Client: The target is a response regulator transcription factor from Pseudomonadota, possibly just one domain of it.

Target sequence: MQGDTGPAETGAHEEAPSLLSPREKEVLALITKGFTTVEVARMLDLSHFTVRTFVRRIYSKLEVTSKAEAIYEARTLGLLNS

Starting minibinder: SPYTEEELVRRFRRAYRRRREEAIRVVAEEAGLEEEDARSFTFEELVEVLLGNGINGEVFERVVRRLEN

A model of the two together, with the target as the first chain:
């Protein structure tokens, strides 16, 4: 229910698919495959700082502080399709 | 001498307060963001993106000039 339109904000009920924008999911997917932020920037035709801003937003939304935590949380929440 | 980062941020803040929707559109265009993502960014996030684009603040200066015209 907490999908694309829900206003609810509880720690236990946060649903990751609607939490991240399409671009944020794209950045996360590349990060989890092991690409560096510089590589992601080149692949998506974005500046390195723009990618770093996306990564920081992703970490904040997932409530994590490291790449390893982000990968674990993303897999747990079903944010990674591959 | 050239503009400082603090001056560019101040001018951008003024333009953003006055014309938020146009500021979002201009930042998205100049930084290569989708408008939806740029709209979701906080002011501070937009500044971070602008500071990281271009050489020596060229993108940031261009954005500010466009918004002031």
């Amino acid at each position: 229910m907490q999908g694309d339109t829900g206003p609810a904000e509880t720690g236990a009920h946060e649903e990751a698919p609607s939490l991240l924008s399409p671009r944020e999911k794209e950045v996360l997917a590349l990060i989890t495959k092991g690409f560096t932020t510089v590589e992601v920037a080149r692949m998506l035709d974005l500046s390195h700082f723009t990618v770093r801003t996306f990564v920081r937003r992703i970490y904040s939304k997932l409530e994590v502080t490291s790449k390893a935590e982000a990968i674990y949380e993303a897999r747990t929440l079903g944010l990674l399709n591959s | 001498s050239p503009y400082t980062e603090e001056e560019l941020v101040r001018r951008f803040r003024r333009a953003y307060r006055r014309r938020r929707e146009e500021a979002i559109r201009v930042v998205a265009e100049e930084a290569g963001l989708e408008e939806e993502d740029a709209r979701s960014f906080t002011f501070e996030e937009l500044v971070e993106v602008l500071l990281g684009n271009g050489i020596n603040g060229e993108v940031f200066e261009r954005v500010v000039r466009r918004l002031e015209n």

Consultant: All the structures and outcomes here are predicted by models, and none has been checked by experiment.

Client: What happens when the binder takes E48K and G52L together?

Consultant: Predicted binding is weaker. Both sit in the binder's fourth helix, where Glu48 forms a salt bridge with the target's Arg56 and Gly52 grazes the target's Ser47 and Phe49. The variant has no reliable placement, so its contacts are unknown. Lysine may repel Arg56, or leucine may crowd the surface. The starting design stays.

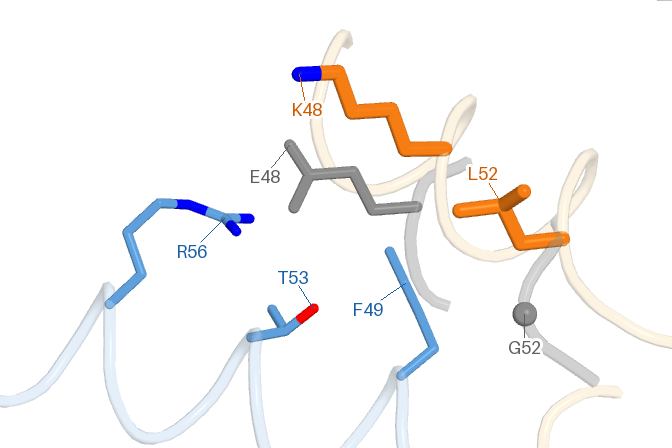
E48K and G52L near the target's Phe49, Thr53 and Arg56, with old side chains gray, new ones orange and target residues blue. Each close-up shows one of several predicted models, with close polar atoms joined by dashes; the text goes by what most predictions agree on, which may be fewer bonds.

Client: How about S40D with E45Q?

Consultant: Predicted affinity rises, and both mutations carry forward. In the binder's third helix, Ser40 hydrogen-bonds to the target's Arg57. Asp40 keeps a backbone hydrogen bond there and forms salt bridges with the target's Arg57 and Lys61, despite the like charge of its nearby Glu24. In the fourth helix, Gln45 gives up Glu45's salt bridges to the target's Arg56 and Arg57, but hydrogen-bonds to Arg57 and still rests against it and Thr53. The acid may be better placed at 40, though neither mutation is isolated.

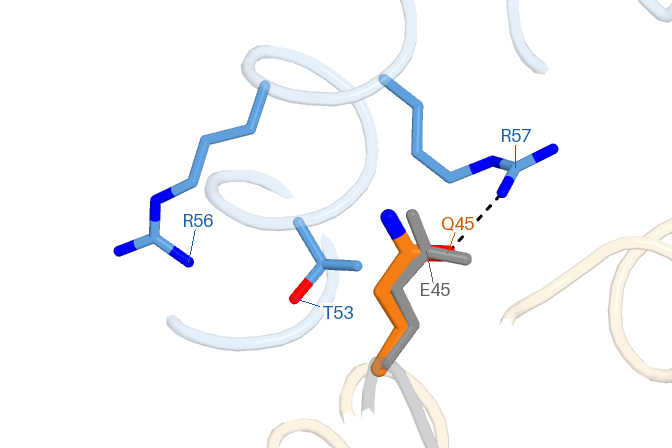
E45Q beside the target's Thr53, Arg56 and Arg57.

Client: And D37L with Q45S on that design?

Consultant: This variant ranks far lower, with no dependable bound structure. The binder's Asp37, in the third helix, hydrogen-bonds to the target's Ser21 and leans on its Phe54. Leucine would relieve a like-charge approach to the target's Glu24, but its side chain cannot make that bond. Serine at 45 may also be too short to reach the target's Arg57. Neither is kept.

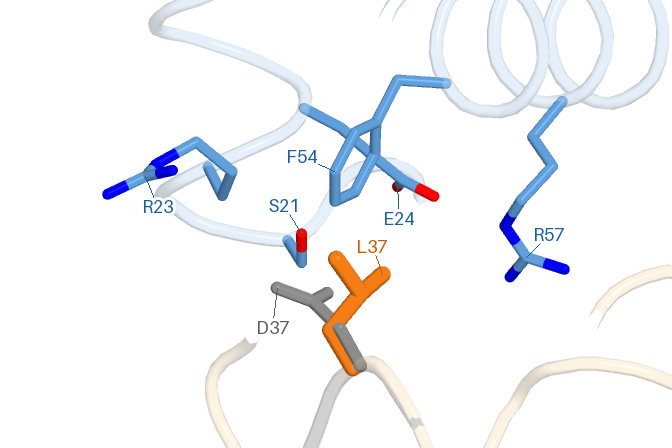
D37L, overlaid on the earlier design's pose, with the target's Ser21, Glu24 and Phe54.

Client: What does A31K do alone?

Consultant: Predicted affinity falls sharply, and alanine stays. Ala31, in the binder's second helix, only brushes the target's Leu46, and the lysine variant cannot be placed with confidence. So faint a contact doesn't explain the loss. Perhaps a charge here disturbs the binder's own packing.

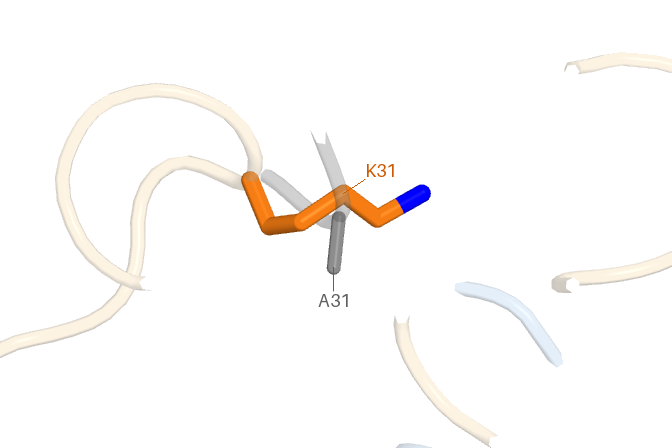
A31K, with no target residue close enough to be drawn.

Client: What about L33R?

Consultant: The modelled interaction gets much weaker, so Leu33 remains. This binder loop residue lies against the ring of the target's Phe54. With arginine, the model finds no convincing arrangement of the complex. A long, charged side chain is probably a poor substitute for leucine on that nonpolar patch.

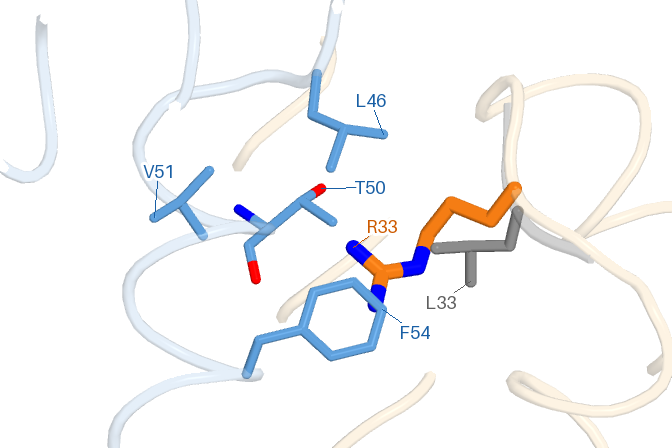
L33R, superimposed on the earlier design's pose, near the target's Leu46, Thr50 and Phe54.

Client: How do F41L and G52W fare together?

Consultant: They rank far lower and are dropped. Phe41, in a binder loop, sits against the target's Thr53, Phe54 and Arg57, while Gly52 skims the target's Ser47 and Phe49. The variant's position on the target is uncertain. Leucine may cover too little surface, or tryptophan may be too bulky for glycine's place.

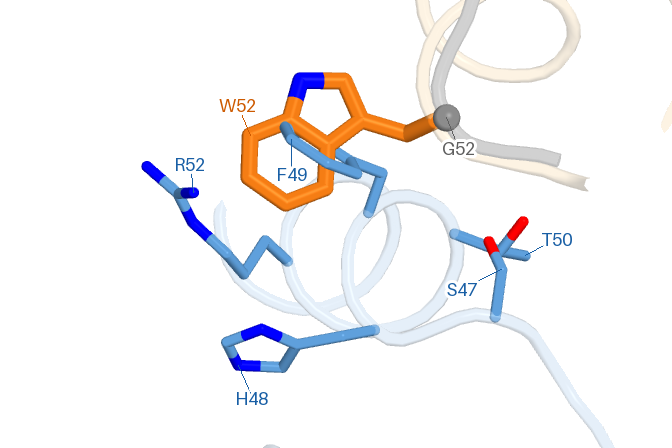
G52W, laid onto the earlier design's pose, with the target's Ser47, Phe49 and Thr50.

Client: What comes of G32K?

Consultant: Predicted binding is stronger. Gly32, in a binder loop, has only a glancing contact with the target's Leu46. Lysine reaches the target's Asp45 and forms a salt bridge, a likely source of the gain, since glycine offers that acid no side chain to pair with. Lys32 joins the best design so far.

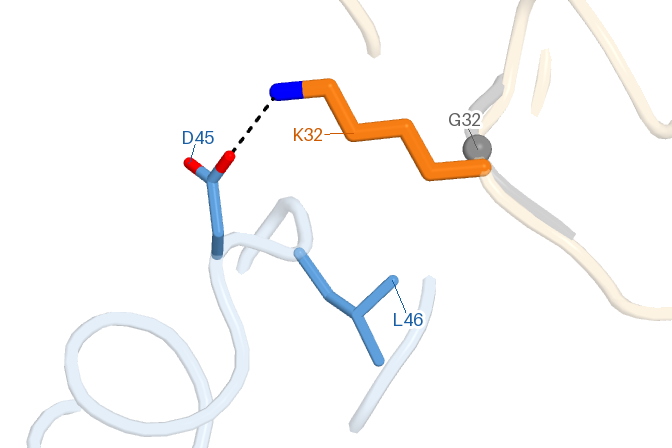
G32K beside the target's Asp45 and Leu46.

Client: And if that design takes V49T?

Consultant: Predicted affinity drops steeply, so Val49 stays. It sits in the binder's fourth helix, against the target's Thr53. Threonine is similar in shape but replaces a methyl with a hydroxyl, and no trustworthy complex emerges. The hydroxyl may lack a partner in this setting, though the contacts don't account for so large a fall.

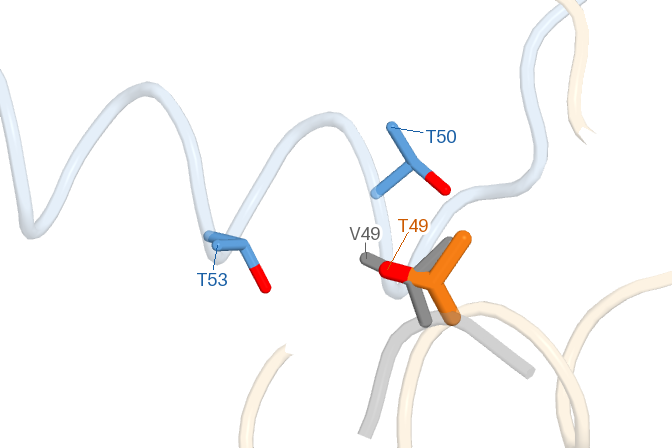
V49T near the target's Thr50 and Thr53.

Client: What is the effect of L33F?

Consultant: The variant ranks lower. The binder's Phe33 keeps leucine's contact with the target's Phe54 and also meets its Thr50, while the binder's Glu34 gains a salt bridge to the target's Arg23. These additions don't explain the decline. Taken with L33R, it suggests that the site suits leucine's shape as well as its nonpolar character. Leucine is retained.

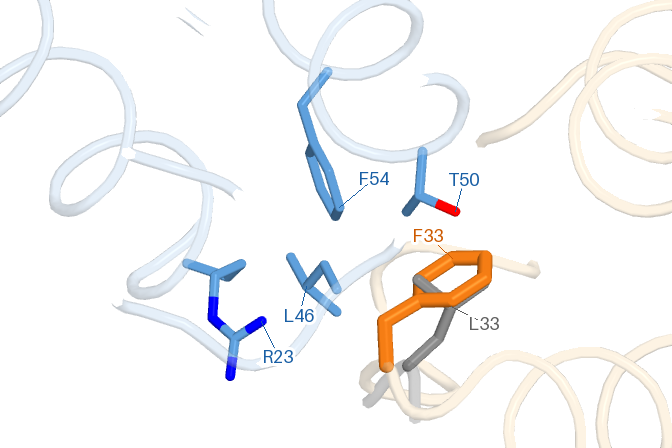
L33F with the target's Arg23, Thr50 and Phe54.

Client: Suppose V49T is paired with N53S?

Consultant: Predicted binding is much weaker, and the pair is set aside. Alongside Val49's contact with the target's Thr53, it puts at risk a hydrogen bond from Asn53, in a binder loop, to the target's Thr50. The placement is too uncertain to show what survives. Serine evidently does not rescue Thr49 in this design.

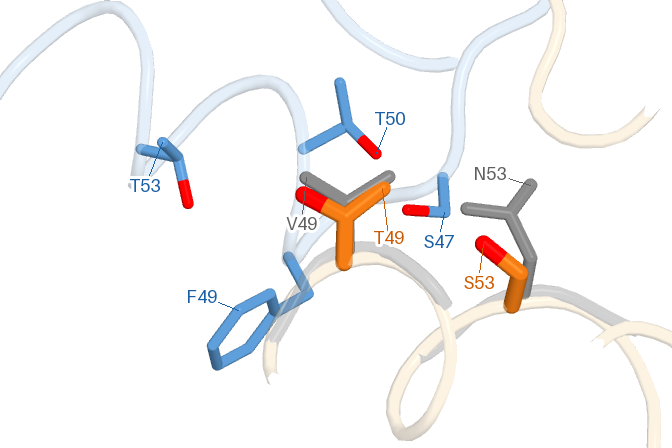
V49T and N53S near the target's Ser47, Phe49, Thr50 and Thr53.

Client: And N53S by itself?

Consultant: Predicted affinity is about the same. The binder's shorter Ser53 loses asparagine's hydrogen bond to the target's Thr50 and only lightly touches that residue and the target's Ser47. The bond therefore seems to contribute little. The best design so far keeps Asn53.

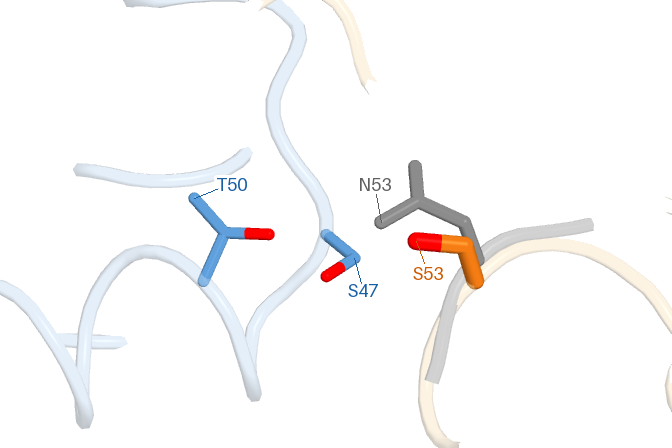
N53S beside the target's Ser47 and Thr50.

Client: What about D37Y, F41E and Q45E together?

Consultant: The modelled interaction weakens greatly, with no credible binding arrangement, and all three are discarded. Tyrosine replaces the binder aspartate that bonds to the target's Ser21. Glu41 puts a charge where an aromatic ring meets the target's Thr53, Phe54 and Arg57. Glu45 restores the starting residue, but now close to other acids at binder positions 40 and 41. Any of these could contribute.

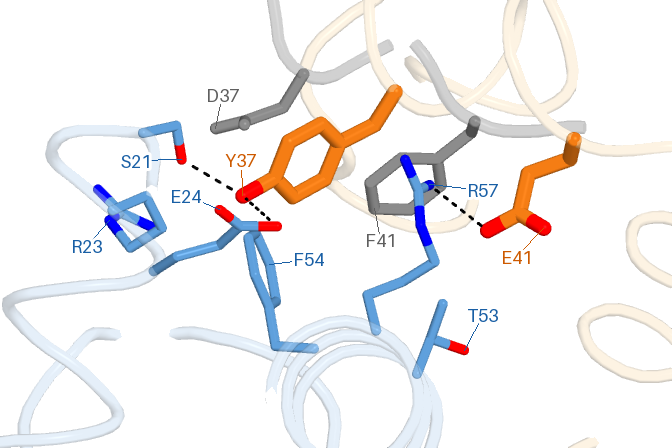
D37Y and F41E with the target's Ser21, Thr53, Phe54 and Arg57.

Client: How does the combination of A31L, F41W and N53S do?

Consultant: It ranks higher and becomes the best design so far. The binder's Trp41 keeps phenylalanine's contacts with the target's Thr53, Phe54 and Arg57 and extends to Thr50. Leu31, like alanine, just grazes the target's Leu46, and Ser53 trades the Thr50 hydrogen bond for a light touch on the target's Ser47. Elsewhere, the binder's Val49 now meets the target's Phe49, while Asp40 loses its packing against Arg57 but keeps the salt bridge. The broader ring is a plausible cause, but its effect cannot be separated from the others.

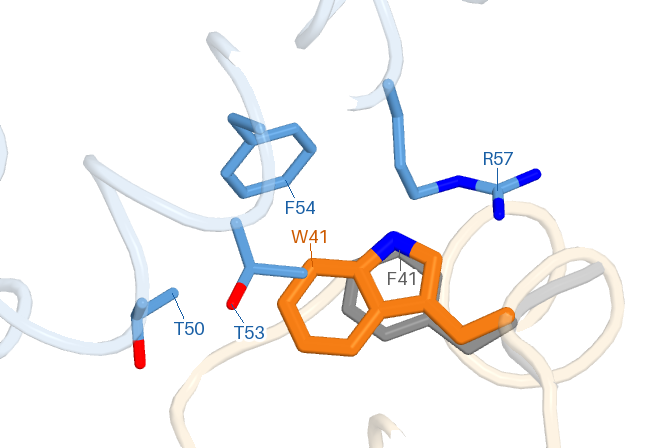
F41W among the target's Thr50, Thr53, Phe54 and Arg57.

Client: From there, what do K32G, V49T and G57N give?

Consultant: A large fall in predicted affinity, so none is carried forward. Glycine removes the binder lysine that pairs with the target's Asp45. Val49 lies against the target's Phe49 and Thr50 before the swap, and the binder's Gly57, in a loop, has no lasting target contact. The variant yields no reliable complex. Losing the salt bridge is a reasonable suspect, but the other mutations may matter too.

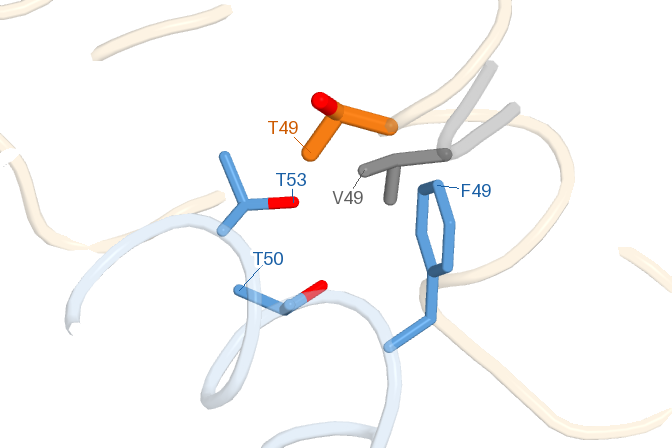
V49T with the target's Phe49, Thr50 and Thr53.

Client: What happens with D40L?

Consultant: Predicted binding is far weaker, and Asp40 stays. Leucine cannot form the binder aspartate's salt bridges with the target's Arg57 and Lys61, and the model no longer settles on a placement. Those attractions appear to be worth much more than relief from the like charge of the target's Glu24.

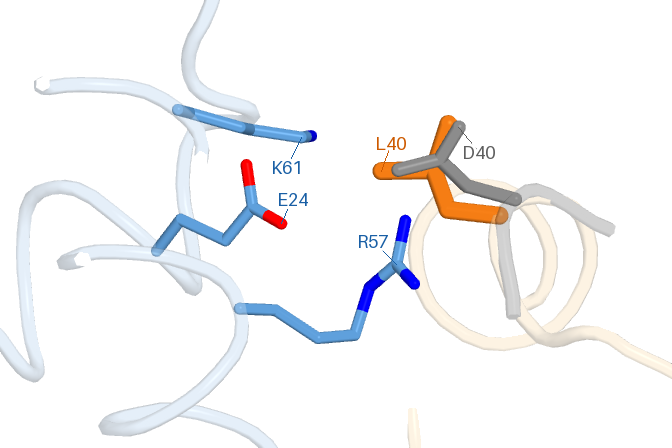
D40L, overlaid on the earlier design's pose, with the target's Glu24, Arg57 and Lys61.

Client: And V49T alone on the best design so far?

Consultant: The modelled interaction gets stronger, and the mutation is kept. The binder's Thr49 preserves valine's contacts with the target's Phe49 and Thr50 and adds a hydrogen bond to the target's Thr53. The binder's Ser53 also gains one, to the target's Ser47. The same swap ranks far lower before Leu31 and Trp41 arrive, even with Ser53, so those residues may seat the helix where the hydroxyl finds a partner. That also points to K32G or G57N as the trouble in their combination with V49T.

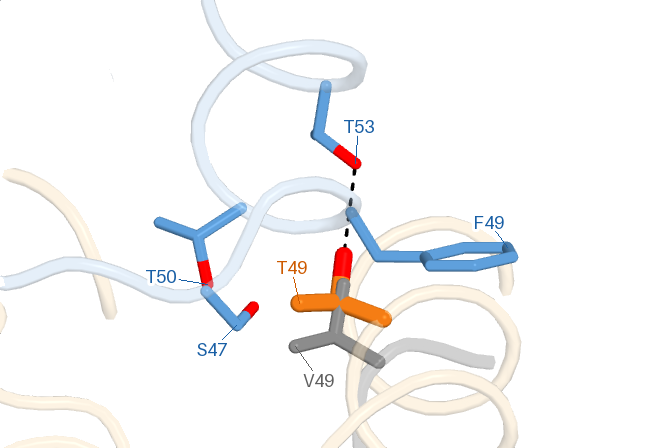
V49T beside the target's Ser47, Phe49, Thr50 and Thr53.

Client: What does K32S do to that design?

Consultant: It ranks far lower, and lysine stays. The binder's Lys32 lies along the target's Asp45 and forms a salt bridge with it. Serine loses both interactions, showing instead a backbone hydrogen bond to the target's Arg23. This agrees with the gain from G32K: a long, positive side chain seems to matter here.

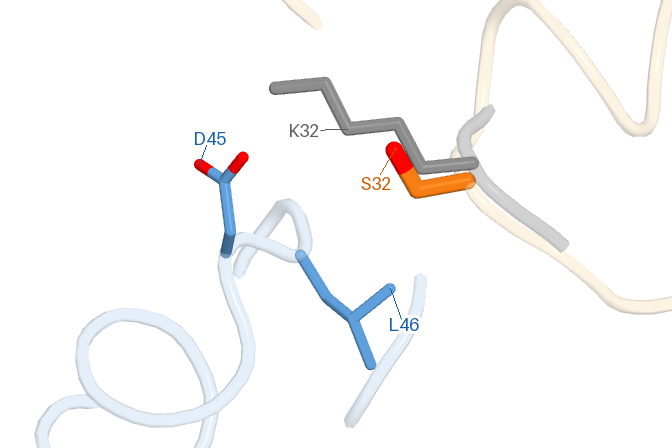
K32S near the target's Asp45 and Leu46.

Client: Which design is best overall?

Consultant: The one carrying A31L, G32K, S40D, F41W, E45Q, V49T and N53S. It ranks far higher than the start, and its interface is predicted with confidence.

Final sequence: SPYTEEELVRRFRRAYRRRREEAIRVVAEELKLEEEDARDWTFEQLVETLLGSGINGEVFERVVRRLEN

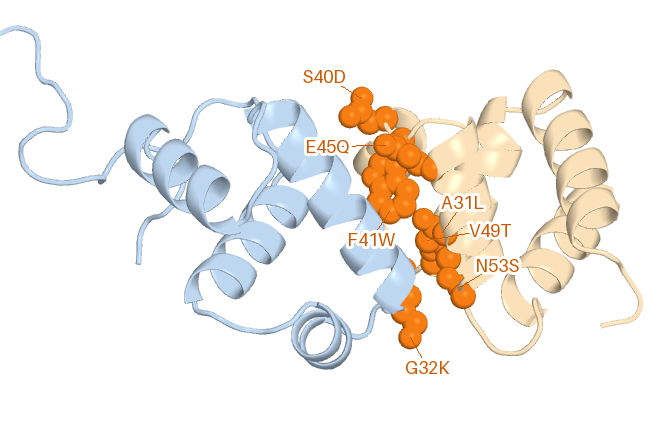
The whole final complex, with the target pale blue, the binder pale orange and side chains that differ from the start as orange spheres.

Client: So what does this target want from a binder?

Consultant: The predictions favor a nonpolar center flanked by matched charges. In the center, that means leucine at binder position 33 against the target's Phe54, and a broad aromatic at 41 spanning the target's Thr50, Thr53, Phe54 and Arg57. On the flanks, they favor lysine at 32 for the target's Asp45 and aspartate at 40 for its Arg57 and Lys61.

The binder's Asp37, Gln45 and Glu48 supply polar partners for the target's Ser21, Arg57 and Arg56, respectively, though they are only ever changed in combinations. Threonine at 49 is favored where it can hydrogen-bond to the target's Thr53, here alongside Leu31 and Trp41. Position 53 accepts asparagine or serine.

The predictions argue against lysine at 31, arginine or phenylalanine at 33, and removing the charge at 32 or 40. Less certainly, they discourage bulk at 52 and giving up the aromatic ring at 41.